Student: The target is a type II toxin-antitoxin system RelE/ParE family toxin from Poribacteria bacterium. Its site mixes oily leucines with charged glutamates and arginines. How does a 73-residue minibinder suit a surface where some groups shun water and others are costly to pull out of it?

The target sequence is: MYELILTRNAERDLQRLDAKIQRQVRSKLERLCENCDEYPHQALKGPYKGKFKLPCGNYRAIYTYDKRTRTVEVTRIQHRSSVYERT

The starting design is: MSRALRAAERFLATGDYAYYNRAFREARRHGIEIPIRLISSLILASGPERTSPRAQRMKRRALRRVARHLGLA

Tutor: We can compare a ranked series of variants, each made from the best design so far and judged against it. Every structure and every verdict on binding here comes from computation, not measurement. At the start, the binder's third helix lies against a target strand and neighbouring helices, with further contacts from its second helix, its fourth helix and a loop.

Student: Does R to Y at position 37 leave the target bound more firmly than the starting design does?

Tutor: No, less firmly, by prediction. Binder R37, in the third helix, rests against E3 and I5 of the target strand and forms a salt bridge with E3. Tyrosine has no positive charge to offer that glutamate, which may be the cost, but the variant cannot be placed reliably enough to tell. R37 stays.

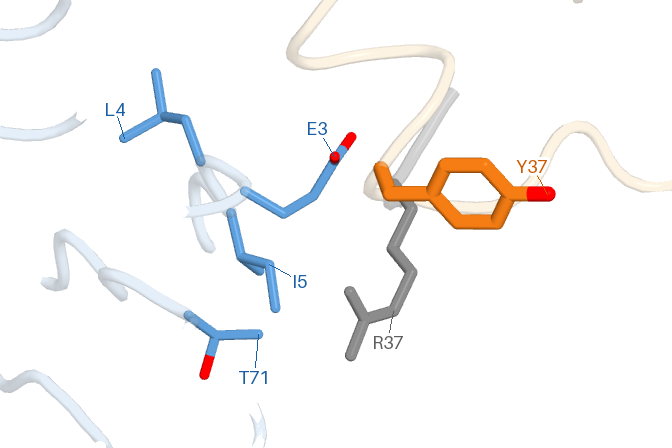
R to Y at position 37, with the old side chain in gray, the new one in orange and target residues E3, L4, I5 and T71 in blue. The close-ups each come from a single predicted structure, whose polar contacts are dashed; the text follows the consensus of the predictions, so the two can differ.

Student: After L to V at position 44, does binding go down?

Tutor: Yes, predicted binding goes down. Binder L44, also in the third helix, sits against target L4 and E30. Valine is shorter and less at home in a helix, so it might fill that space poorly. This is only an inference, since the variant's position on the target is uncertain. We keep L44.

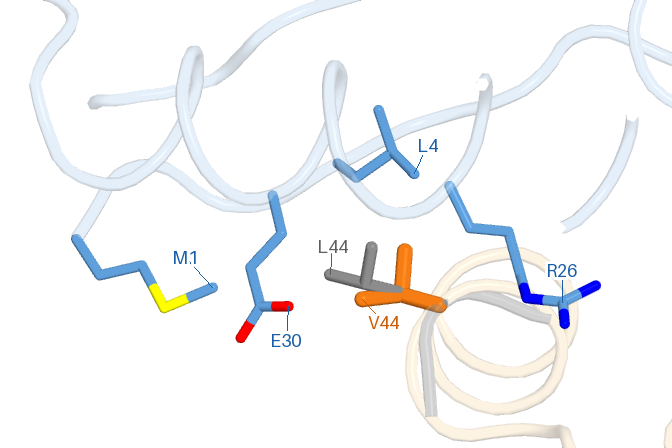
L to V at position 44, with the variant laid onto the earlier design's pose, near target M1, L4, R26 and E30.

Student: Does I to L at position 39 make this a weaker binder?

Tutor: No, it is predicted to be a far stronger one. Binder I39, in the third helix, only grazes target R8, and L39 has no lasting contact with the target. Nearby, binder I36 gains contact with target T7. Leucine generally suits a helix better than isoleucine and may help this one settle, but the contacts do not explain so large a gain. L39 is carried forward.

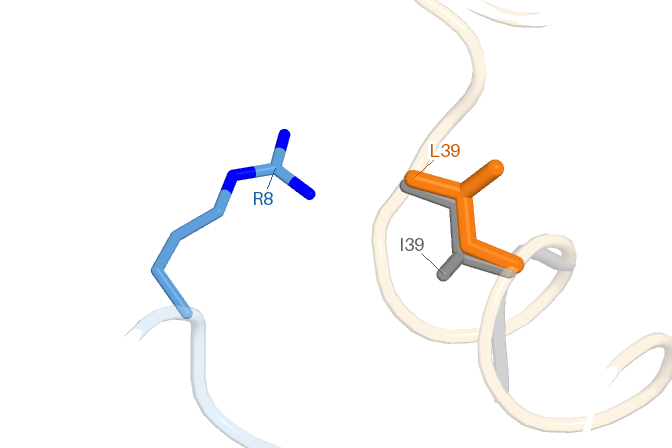
I to L at position 39, beside target R8.

Student: Would R to I at position 54 improve on the best design so far?

Tutor: No, it is a large predicted setback. From the fourth helix, binder R54 forms salt bridges with target E30 and E34. Isoleucine makes no consistent contact there, and binder I36 also loses its touch on target T7. This acidic patch seems to call for a long, positively charged side chain, so R54 stays.

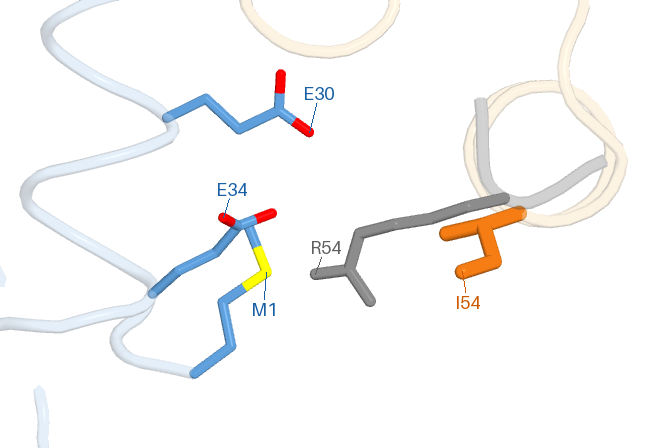
R to I at position 54, with target M1, E30 and E34.

Student: Tell me if Y to S at position 17 compromises binding.

Tutor: Yes, modelled binding is compromised. Binder Y17, in the second helix, leans on target Q15, and serine does too, so the change is not one of partners. A small serine presumably covers less of the target than an aromatic ring does. The edit is dropped.

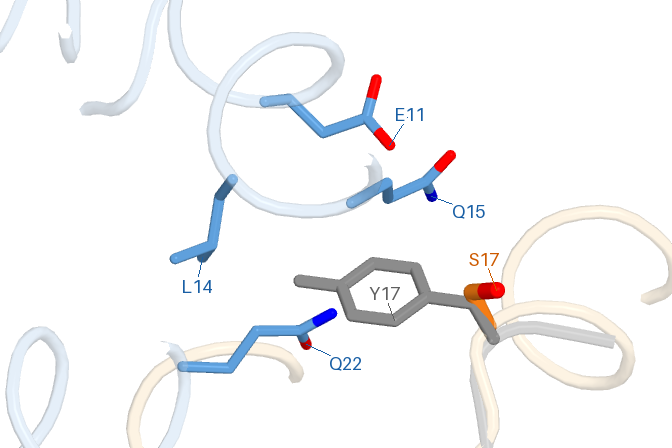
Y to S at position 17, with target E11, L14, Q15 and Q22.

Student: Does I to Q at position 43 confer improved recognition of the target?

Tutor: No, predicted recognition worsens greatly. Binder I43, in the third helix, meets target L6, one hydrocarbon side chain against another. The variant has no dependable modelled arrangement, so its contacts are unknown. A plausible reason is that glutamine's amide would give up water without finding a hydrogen-bond partner in the leucine side chain. I43 remains.

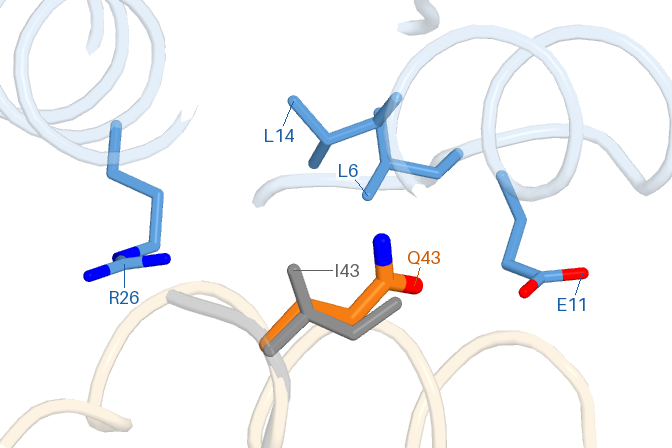
I to Q at position 43, with the variant laid onto the earlier design's pose, near target L6, E11, L14 and R26.

Student: Is the target held more firmly with I to R at position 36?

Tutor: Yes, more firmly, in the prediction. Binder I36, in the third helix, lies against target I5, L6 and T7. Arginine instead hydrogen-bonds to the backbone of target L6, forms a salt bridge with E11 and rests against R8. Elsewhere, binder L44 gains contact with target R26, while binder R37 loses contact with target I5. The new arginine sits close to the like charge of target R8, but its polar bonds apparently outweigh any repulsion. R36 joins L39 in the best design so far.

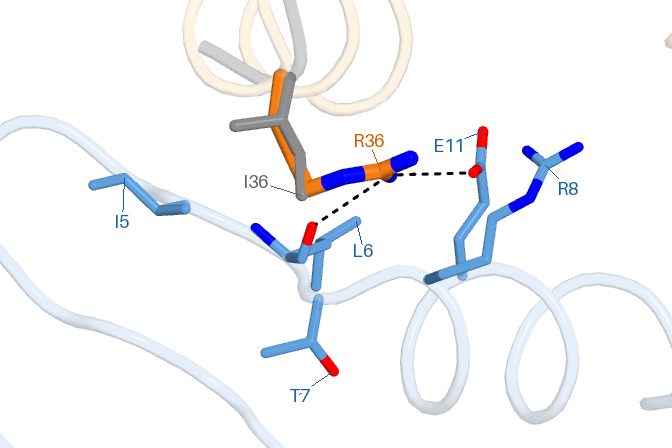
I to R at position 36, with target I5, L6, T7, R8 and E11.

Student: After Y to H at position 20, does binding fall?

Tutor: No, computed binding stays about level. Binder Y20, in the second helix, presses against target E11 and hydrogen-bonds to it, whereas histidine only brushes it. Binder R36 also loses its hydrogen bond to the backbone of target L6. However, binder S40 gains contact with target L4, and binder L44 with target L29, which may offset those losses. With no clear gain, we keep Y20.

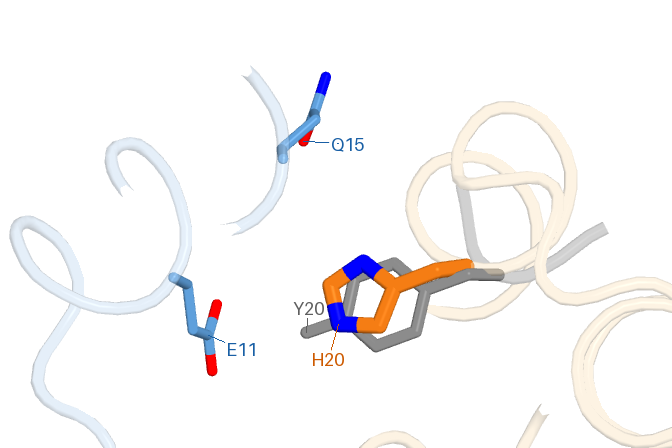
Y to H at position 20, with target E11 and Q15.

Student: Does Y to G at position 20 make the binder weaker?

Tutor: Yes, it is expected to be weaker. Glycine has no side chain, and the packing and hydrogen bond with target E11 disappear. Binder L44 also loses contact with target R26. New contacts from binder R37 to target I5 and from binder L39 to target E11 seem not to compensate, and glycine may also loosen the helix. Y20 stays.

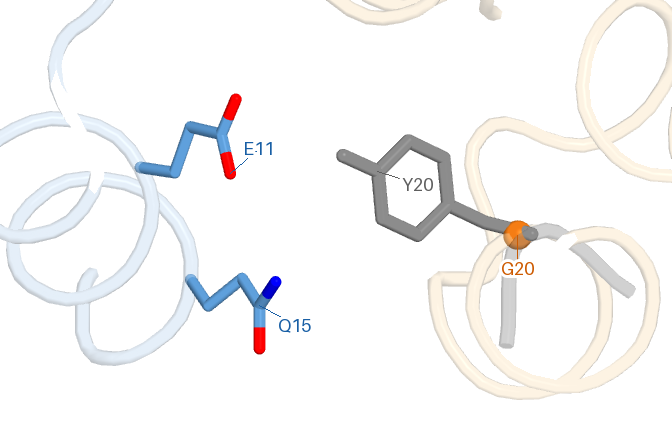
Y to G at position 20, with target E11 and Q15.

Student: Would switching to the design with L to F at position 44 be an improvement?

Tutor: No, it is a predicted setback. Binder L44 touches target L4, R26 and E30. Phenylalanine keeps L4 and E30 but trades R26 for L29. Since the smaller valine also fares worse, the spot probably depends on leucine's size and shape as well as its oiliness. L44 is retained.

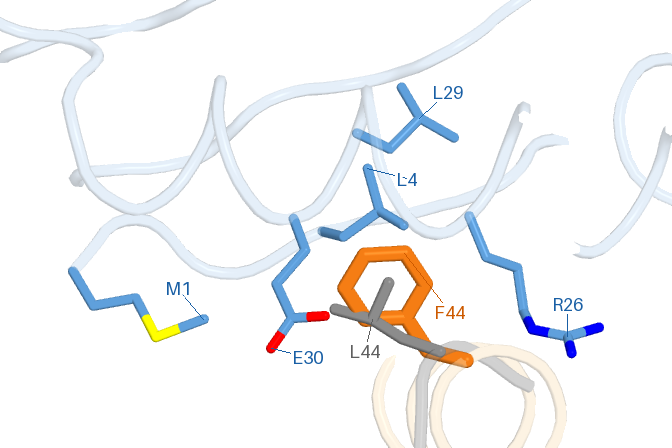
L to F at position 44, with target M1, L4, R26, L29 and E30.

Student: Tell me whether Y to Q at position 20 compromises binding.

Tutor: Yes, predicted binding suffers. Glutamine still hydrogen-bonds to target E11, but it does not lie against that residue as tyrosine does. The hydrogen bond alone therefore seems insufficient. Histidine holds level while glycine and glutamine fall behind, which suggests that a ring is useful here, although histidine's own contact is faint. We stay with Y20.

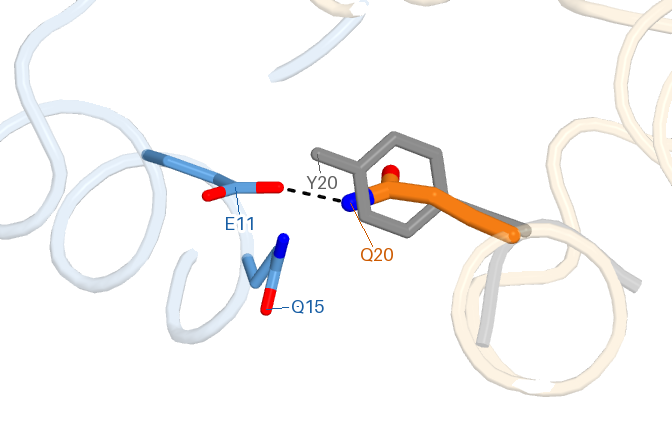
Y to Q at position 20, with target E11 and Q15.

Student: Does E to M at position 49 improve recognition?

Tutor: No, modelled recognition worsens. Binder E49, in the loop after the third helix, rests on target R23 and forms a salt bridge with target R26. Methionine preserves the R23 contact but cannot pair with the charge of R26. That points to the negative charge as the useful feature, and E49 stays.

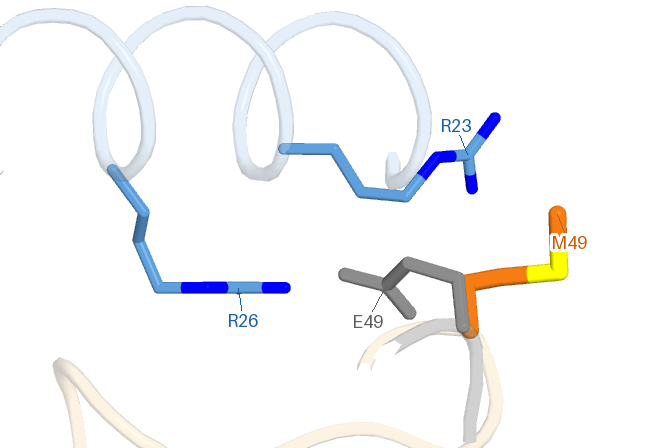
E to M at position 49, with target R23 and R26.

Student: Does A to D at position 73 leave the target bound more firmly?

Tutor: No, about as firmly, by prediction. This is the binder's C-terminal residue, and neither alanine nor aspartate keeps in contact with the target. The added charge seems to have nothing at the interface to act on. The edit is not carried forward.

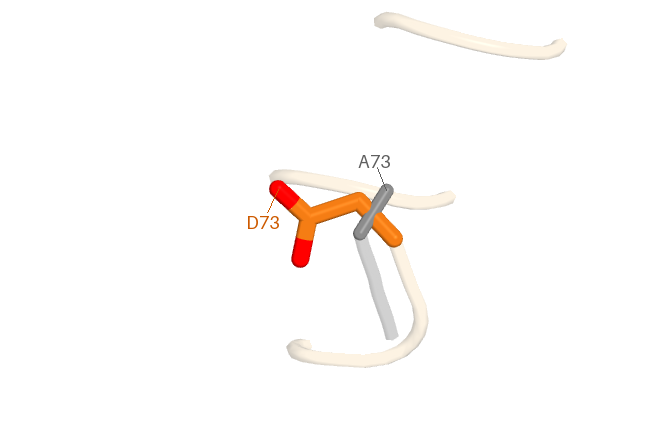
A to D at position 73, with no target residue close enough to be drawn.

Student: After R to L at position 50, does binding go down?

Tutor: Yes, predicted binding drops sharply. Binder R50 reaches from the loop to form a salt bridge with target E30, while leucine finds no stable partner. As at position 54, replacing arginine with a hydrocarbon probably leaves the target's acidic patch poorly matched. We keep R50.

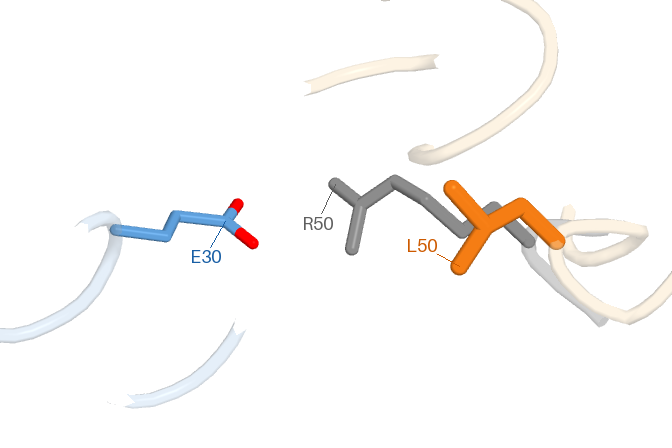
R to L at position 50, beside target E30.

Student: Does I to L at position 43 make this a weaker binder?

Tutor: Yes, far weaker, in the prediction. Both side chains sit against target L6 and E11, but binder R36 loses its hydrogen bond to the backbone of target L6. Leucine branches at a different carbon and might shift how the helix sits, though the contacts only partly explain a loss this large. The same exchange that helps at position 39 hurts here, so I43 stays.

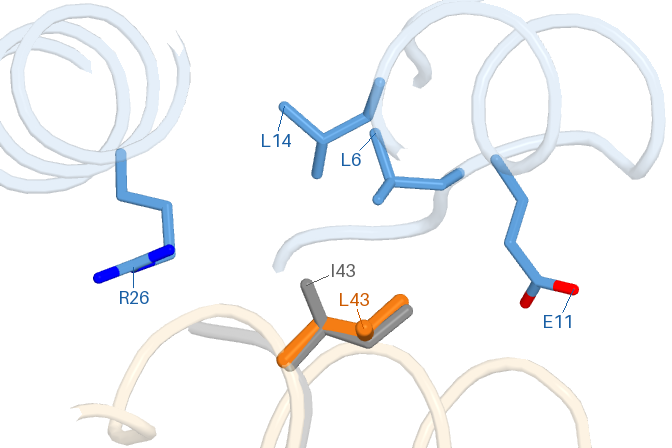
I to L at position 43, with target L6, E11, L14 and R26.

Student: Would Y to W at position 17 improve on the best design so far?

Tutor: Yes, it is a predicted improvement. Where binder Y17 leans on target Q15, tryptophan covers both L14 and Q15 and hydrogen-bonds to Q22. Binder S40 also gains contact with target L4. The larger ring offers more nonpolar surface along with an NH donor, and serine's poorer result fits the idea that coverage matters here. W17 is carried forward.

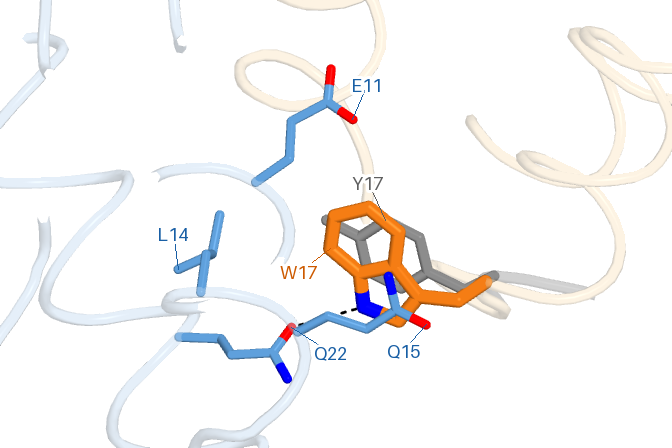
Y to W at position 17, with target E11, L14, Q15 and Q22.

Student: Which design ranks best overall?

Tutor: The one combining I to L at position 39, I to R at position 36 and Y to W at position 17. Its predicted binding is far better than the starting design's, and its interface is modelled with confidence.

Its sequence is: MSRALRAAERFLATGDWAYYNRAFREARRHGIEIPRRLLSSLILASGPERTSPRAQRMKRRALRRVARHLGLA

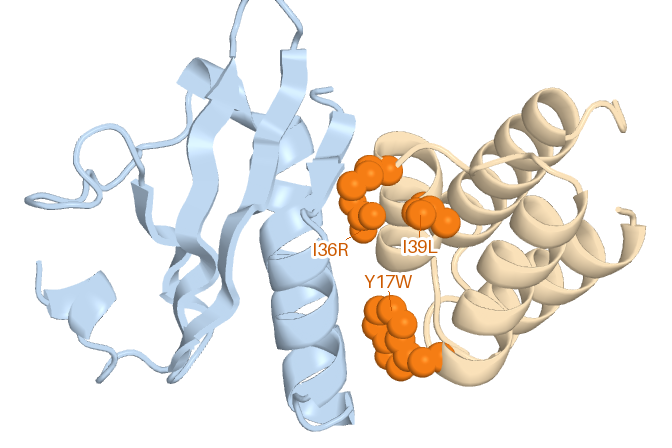
The whole final complex, with the target in pale blue, the binder in pale orange and the side chains that differ from the start as orange spheres.

Student: So what does this target want from a binder?

Tutor: The predictions favor a closely fitted hydrophobic centre on the third helix, with binder I43 against target L6 and E11, and binder L44 against target L4, R26, L29 and E30. They also prefer leucine to isoleucine at position 39, although it has no steady contact of its own.

Around that centre, they favor complementary charges: binder R50 and R54 at the acidic patch of target E30 and E34, binder E49 opposite target R26, and binder R36 reaching target E11 and the L6 backbone. Arginine is also preferred to tyrosine at position 37, though in the final design it only rests against target E3, whose salt bridge comes from binder R65. Binder R65, S40, S46 and M58 all touch the target, but no edit tests them.

On the second helix, the predictions favor rings, with tryptophan at position 17 and tyrosine at position 20, where histidine does about as well. They argue against shrinking those rings to serine or glycine, against glutamine at position 20, against valine or phenylalanine at position 44, and against removing the charge at position 49. The largest predicted losses come from putting hydrocarbons in place of binder R50 or R54 and from replacing binder I43, even with something as similar as leucine.